Student: The target is a thioesterase superfamily protein from Myxococcota: MSTPLPPLDGHLFGPGQPCFGCGPDHPYGFHLTFAREGDEIVTRFTPGDRYQGPPGIMHGGLVSTLADEVAAWALIGLLGKFGFTASFDAKLHKAVRIGVPLEGRSVITRDARRIVDVAVRIVQDGADAFTGSFRFVVLDQGGAERMLGGPIPDAWKRFCR

The starting nanobody is: EVQLVESGGGLVQPGGSLRLSCAASGFTDSFHYMSWVRQAPGKGLEWIGEISEGGTTNYNPSLKSLVTISRDNSKNTLYLQMNSLRAEDTATYYCTALVIDFSPYLGAMEYWGQGTTVTVSS

Here is the predicted structure of the unmutated complex.
Amino acid sequence: MSTPLPPLDGHLFGPGQPCFGCGPDHPYGFHLTFAREGDEIVTRFTPGDRYQGPPGIMHGGLVSTLADEVAAWALIGLLGKFGFTASFDAKLHKAVRIGVPLEGRSVITRDARRIVDVAVRIVQDGADAFTGSFRFVVLDQGGAERMLGGPIPDAWKRFCR
Amino acid sequence: EVQLVESGGGLVQPGGSLRLSCAASGFTDSFHYMSWVRQAPGKGLEWIGEISEGGTTNYNPSLKSLVTISRDNSKNTLYLQMNSLRAEDTATYYCTALVIDFSPYLGAMEYWGQGTTVTVSS
Repeated sequence: MSTPLPPLDGHLFGPGQPCFGCGPDHPYGFHLTFAREGDEIVTRFTPGDRYQGPPGIMHGGLVSTLADEVAAWALIGLLGKFGFTASFDAKLHKAVRIGVPLEGRSVITRDARRIVDVAVRIVQDGADAFTGSFRFVVLDQGGAERMLGGPIPDAWKRFCR
Repeated sequence: EVQLVESGGGLVQPGGSLRLSCAASGFTDSFHYMSWVRQAPGKGLEWIGEISEGGTTNYNPSLKSLVTISRDNSKNTLYLQMNSLRAEDTATYYCTALVIDFSPYLGAMEYWGQGTTVTVSS
């Protein structure tokens, strides 16, 4: 029986982490945590009622938000870097059901250092519900501060290199 | 348009030194990173290092002690200084630039020079 990898979570970015996806104290967010499994980053999540679009179905935009977070954590968990989402494509193969556990997985498909591409799969009930390709731009501290229009929090700096 | 032109390659003896140059033009007010990449005969691309617009450098850990990346005060010329050259440093050396736009939306464009060849042989 293999030892589970340690969890990766939003506490890595310091107190008051505002992210909807991984912020541990976000009042409405997903509160995602992650694990490294080989070259993949994995999360497990059961969508609550608050994330509905159609009745009983997770809002497709929120599925994409979940996928974007899983993708971003490939950079954080595998490379130790924070990336800004530049573009992505998404295919929603089937409805994601509220109350049913899902698994999100991401893998880096290209690492060109300042451009990183990530593939994401979300699986529910043994079948793909979402697949997507994400492109991130990786900035050092100066670039990140220019992107954000101001200084970045101290806990973020080690990931902006 | 952005253009990158490498120069300074040639034949050098083992133990020698060489400085490669990359003349850059066509940058707008966009933020950018400049890098050196090499390709030895029959091998894949090997990243050497980069320098940010603000002057911060990062290097491939396996090459860090062998090379130095710098910029001219004019800010339009990138240099790669190589010392104690060995036969395994024989390669085509490329200058690259990644230009980042933040408006109207985040975008990145990658530019490559045509390369300059360095041969290390006695």

With each chain numbered sequentially, how does the binder sit?

Tutor: The structures and outcomes here are unverified predictions from a structural model, not measurements. In CDR1, Phe31 lies against the target's helical Gly143 and Arg146, and Tyr33 meets its Arg114, Leu139 and Asp140. In CDR2, Glu50 and Glu53 form salt bridges with target Arg114 and Arg146, respectively. CDR3 sets Leu98, Phe102 and Leu106 on a largely hydrophobic surface, while framework Trp47 rests on target Arg113.

Student: What does Phe31Tyr do to that contact with the target's Gly143 and Arg146?

Tutor: It is predicted to boost binding, and this becomes the working design. Tyr31 lies against target Asp140, Gly142 and Gly143, hydrogen bonding to Asp140 and the Gly143 backbone. The hydroxyl probably adds polar anchoring while the ring preserves packing.

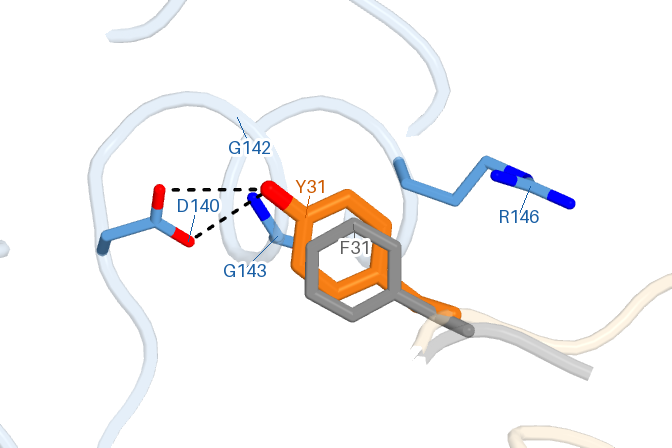
Phe31Tyr, with the old side chain gray, the new one orange, and target Asp140, Gly142, Gly143 and Arg146 blue. The close-ups each come from a single predicted structure, whose polar contacts are dashed; the description keeps to bonds found in a majority of the models.

Student: Leu106 touches target Phe84, Ala86, Val137 and Met147. What about Leu106Ile?

Tutor: Predicted binding is about the same, so leucine stays. Isoleucine reaches the same residues, suggesting that this greasy patch accepts either branching pattern.

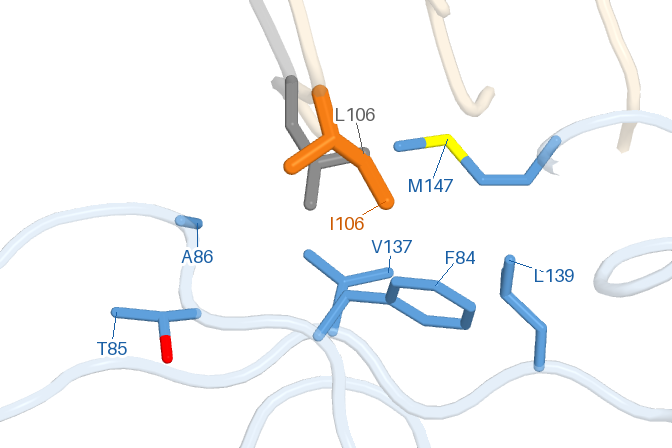
Leu106Ile beside target Phe84, Ala86, Val137 and Met147.

Student: And Tyr31Gln, replacing the ring against target Asp140, Gly142 and Gly143?

Tutor: That design comes out far behind in the prediction. Gln31 touches target Gly143 and Arg146 without tyrosine's hydrogen bonds. Binder Ser52 also loses its bond to target Asp140, and binder Phe102 its contact with target Arg146. A flexible amide seems a poor substitute for a broad ring.

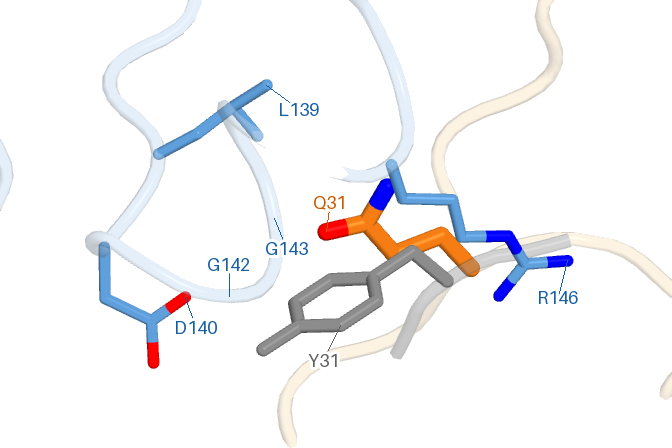
Tyr31Gln near target Asp140, Gly143 and Arg146.

Student: Thr56 only grazes target Asp140, and Leu98 leans on target Arg114. How does Thr56Arg + Leu98Gly fare?

Tutor: It brings a large predicted loss, with no reliable placement of the binder. Glycine may remove packing and loosen CDR3, or arginine may crowd the interface, but their effects cannot be separated.

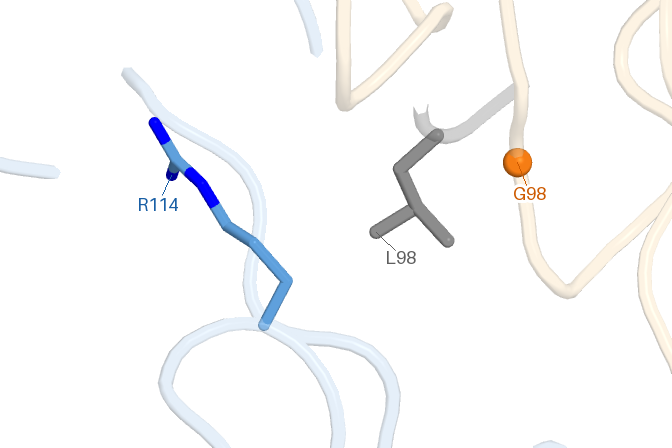
Leu98Gly beside target Arg114.

Student: In CDR1, Asp29 hydrogen bonds through its backbone to target Arg146. What happens with Asp29Leu?

Tutor: Predicted binding is much weaker. Leu29 has no lasting target contact, and binder Tyr31 loses its hold on target Asp140 and Gly142, although binder Glu110 gains a salt bridge to target Arg110 and contact with target Ile115. Aspartate may help shape CDR1 so that Tyr31 sits properly.

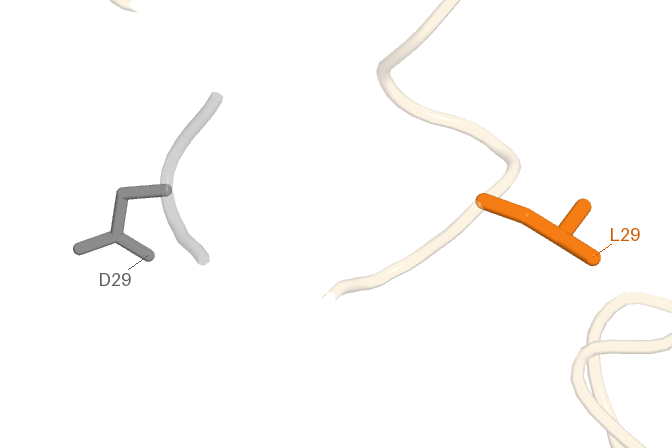
Asp29Leu, with the old binder laid onto the new pose and no target residue close enough to draw.

Student: What does Leu106His do where leucine meets target Phe84, Ala86, Val137 and Met147?

Tutor: It is predicted to diminish binding. His106 makes no persistent target contact, and binder Tyr31 loses its packing against target Asp140. The polar ring probably suits this hydrophobic patch less than leucine or isoleucine does.

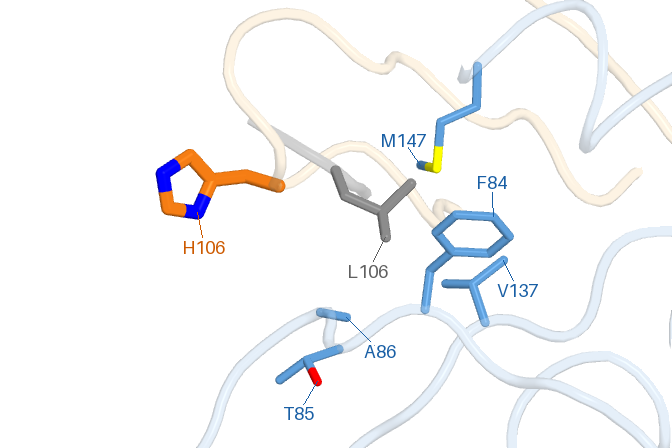
Leu106His with target Phe84, Ala86, Val137 and Met147.

Student: Tyr31 and Tyr33 both hydrogen bond to target Asp140 and pack around it. What about Tyr31Asn + Tyr33Lys?

Tutor: The pair is predicted to bind far more weakly, and the model finds no convincing pose. Removing both rings plausibly strips away much of CDR1's packing, though this design cannot apportion the blame.

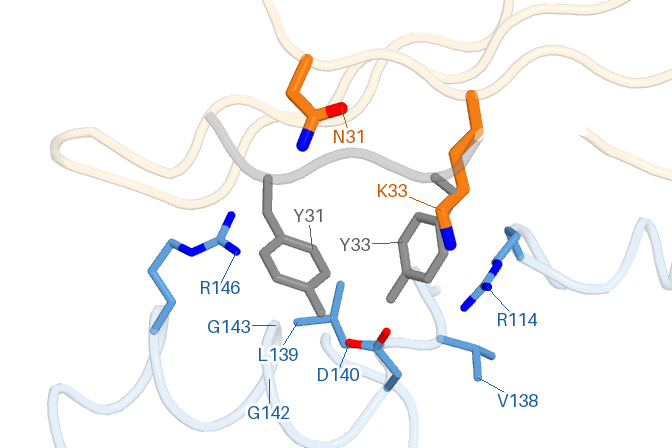
Tyr31Asn + Tyr33Lys near target Arg114, Leu139, Asp140 and Gly143.

Student: How about Glu50Trp, at the salt bridge with target Arg114?

Tutor: The predicted loss is large, and the binder's position becomes uncertain. Tryptophan removes the charge that pairs with arginine and adds bulk; either could be responsible.

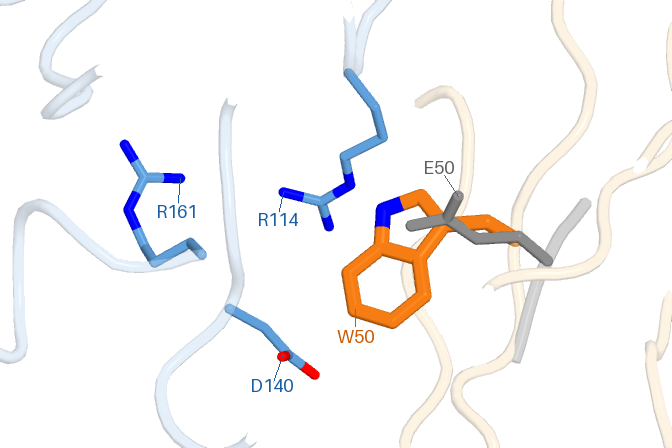
Glu50Trp near target Arg114, Asp140 and Arg161.

Student: Tyr33 contacts target Arg114, Leu139 and Asp140, hydrogen bonding to that aspartate's side chain and backbone. What does Tyr33Phe do?

Tutor: It comes out ahead in the prediction and joins Tyr31 in the working design. Phe33 keeps the same packing partners without the hydrogen bonds. The contacts alone don't explain the gain; perhaps those bonds fail to repay the cost of taking the hydroxyl out of water.

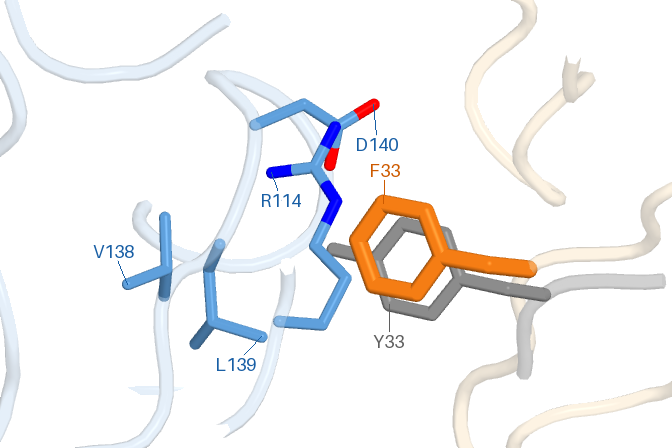
Tyr33Phe beside target Arg114, Leu139 and Asp140.

Student: Tyr31 now touches target Arg146 as well as Asp140, Gly142 and Gly143. What about Tyr31Ser?

Tutor: Predicted binding is far weaker, with no dependable pose. Serine keeps a hydroxyl, but is probably too short to place it as tyrosine does or to cover the helix.

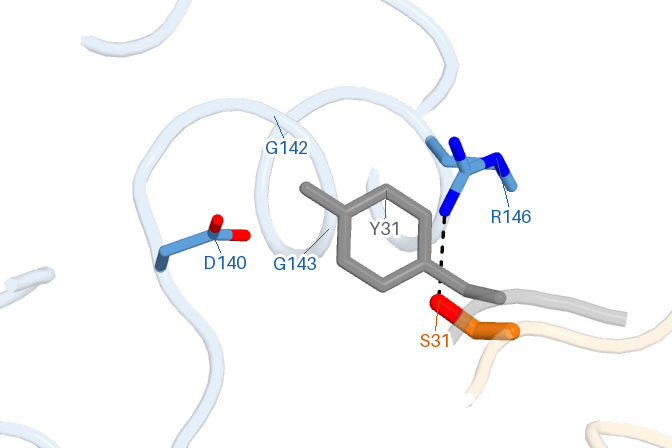
Tyr31Ser with target Asp140, Gly142, Gly143 and Arg146.

Student: And Phe33Lys, where the ring meets target Arg114, Leu139 and Asp140?

Tutor: That mutation is predicted to diminish binding sharply, leaving the complex poorly defined. Lysine could in principle pair with target Asp140, but it lacks a flat packing face and may be repelled by target Arg114.

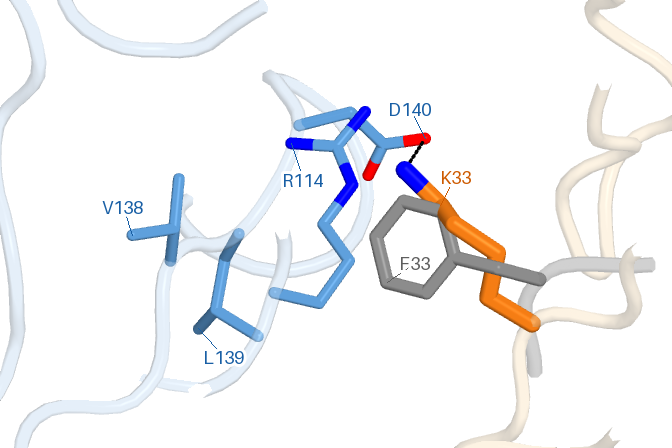
Phe33Lys near target Arg114, Leu139 and Asp140.

Student: Phe33Gln + Phe102Asp changes that same ring and the one against target Leu139, Arg146 and Met147. What follows?

Tutor: The design falls far behind in the prediction, and no trustworthy pose emerges. Making both of target Leu139's aromatic neighbors polar probably costs hydrophobic packing, but neither mutation is isolated here.

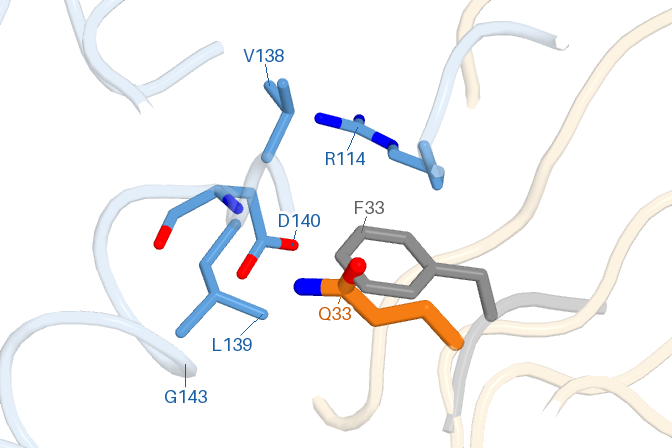
Phe33Gln beside target Arg114, Leu139 and Asp140.

Student: What of Tyr31His + Glu50Gln, where tyrosine bonds to target Asp140 and Gly143, and glutamate pairs with target Arg114?

Tutor: Together they give a large predicted loss, without a reliable bound arrangement. Histidine may fall short of tyrosine's reach, and neutral glutamine cannot form a salt bridge. Either or both could matter.

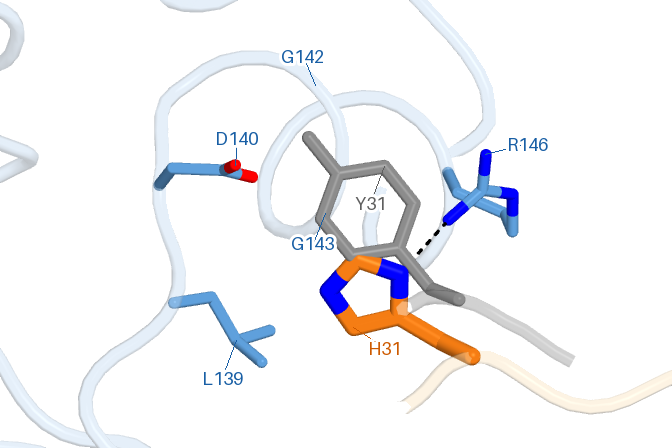
Tyr31His near target Asp140, Gly142, Gly143 and Arg146.

Student: In the working design, Thr56 touches and hydrogen bonds to target Asp140, while Gly107 in CDR3 has no consistent target partner. How does Thr56Asn + Gly107Gln do?

Tutor: It is predicted to bind more tightly, and both mutations enter the working design. Asn56 keeps threonine's contacts, and Gln107 finds no stable partner. Binder Tyr105 gains contact with target Met147, while binder Ile100 and Ala108 lose theirs with target Leu139 and Ile115, respectively. CDR3 may settle differently, but neither mutation can take the credit alone.

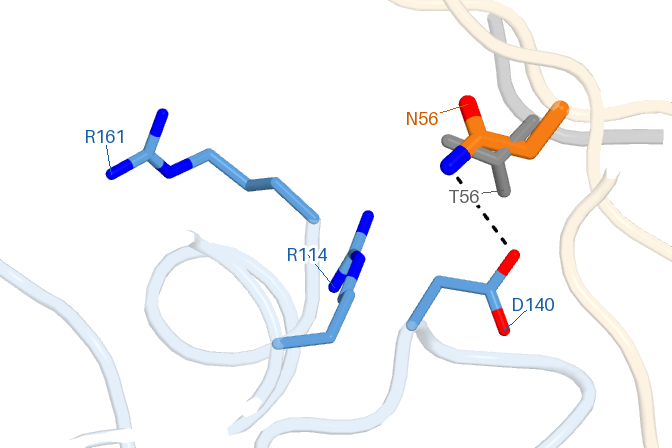
Thr56Asn with target Arg114, Asp140 and Arg161.

Student: Phe102 rests on target Leu139, Arg146 and Met147. What about Phe102Ile?

Tutor: Predicted binding is weaker. Ile102 keeps target Arg146 and Met147 but misses Leu139. Binder Tyr105 also loses target Met147, though binder Ala108 regains target Ile115. The smaller side chain apparently cannot span the patch as the ring does.

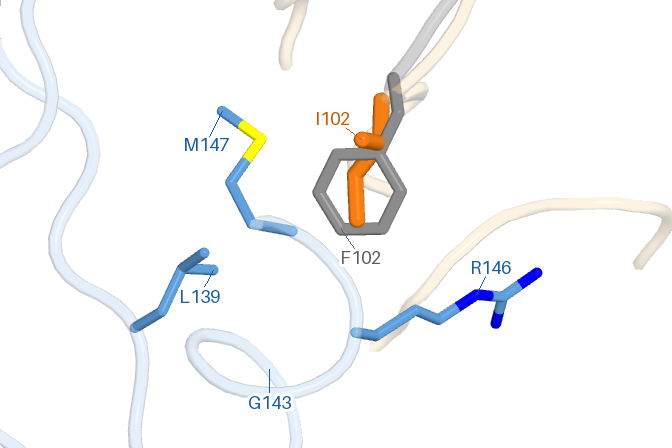
Phe102Ile beside target Leu139, Arg146 and Met147.

Student: What does Tyr31Gln do in this working design, where tyrosine still meets target Asp140, Gly142 and Gly143?

Tutor: It is predicted to diminish binding greatly. Gln31 hydrogen bonds to target Asp140 but loses the ring's packing. Binder Ser30, Phe33 and Ser52 lose contacts with target Arg146, Leu139 and Asp140, respectively, although binder Ile100 and Ala108 regain their packing. A hydrogen bond alone seems insufficient here.

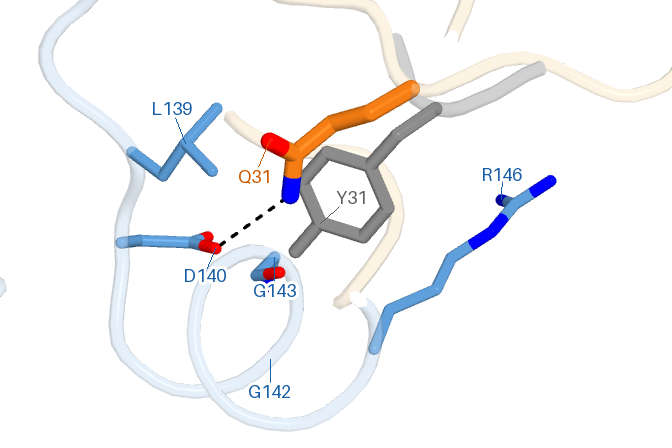
Tyr31Gln with target Leu139, Asp140, Gly142 and Gly143.

Student: Which design ranks highest overall?

Tutor: The one carrying Phe31Tyr + Tyr33Phe + Thr56Asn + Gly107Gln, which comes out far ahead of the start in the prediction and has a confidently modelled interface: EVQLVESGGGLVQPGGSLRLSCAASGFTDSYHFMSWVRQAPGKGLEWIGEISEGGNTNYNPSLKSLVTISRDNSKNTLYLQMNSLRAEDTATYYCTALVIDFSPYLQAMEYWGQGTTVTVSS

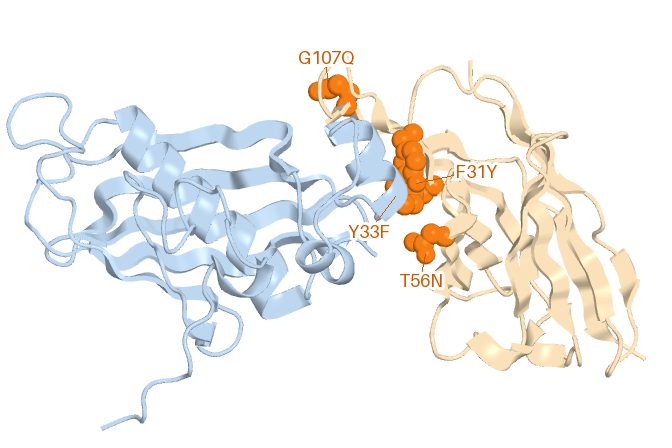
The whole final complex, with the target pale blue, the binder pale orange, and side chains that differ from the start as orange spheres.

Student: So what does this target want from a binder?

Tutor: The predictions favor aromatic rings around the target's Leu139, Asp140 and the following helix. On the binder, that means tyrosine at 31 for packing and hydrogen bonds, and phenylalanine at 33 and 102. Position 106 suits leucine or isoleucine against the target's hydrophobic strand residues and Met147.

They also favor keeping binder Glu50 opposite target Arg114, and Asp29 in CDR1. In the best model, binder Ser52 and Asn56 hydrogen bond to target Asp140, binder Glu53 pairs with target Arg146, and binder Leu98 covers target Arg114 and Ile115, though no design isolates their contributions. Asn56 is supported only together with Gln107.

The predictions disfavor glutamine or serine at 31, lysine at 33, tryptophan at 50 and leucine at 29, and, less severely, isoleucine at 102 and histidine at 106. Across these positions, a polar group appears most useful when it adds to good packing rather than replacing it.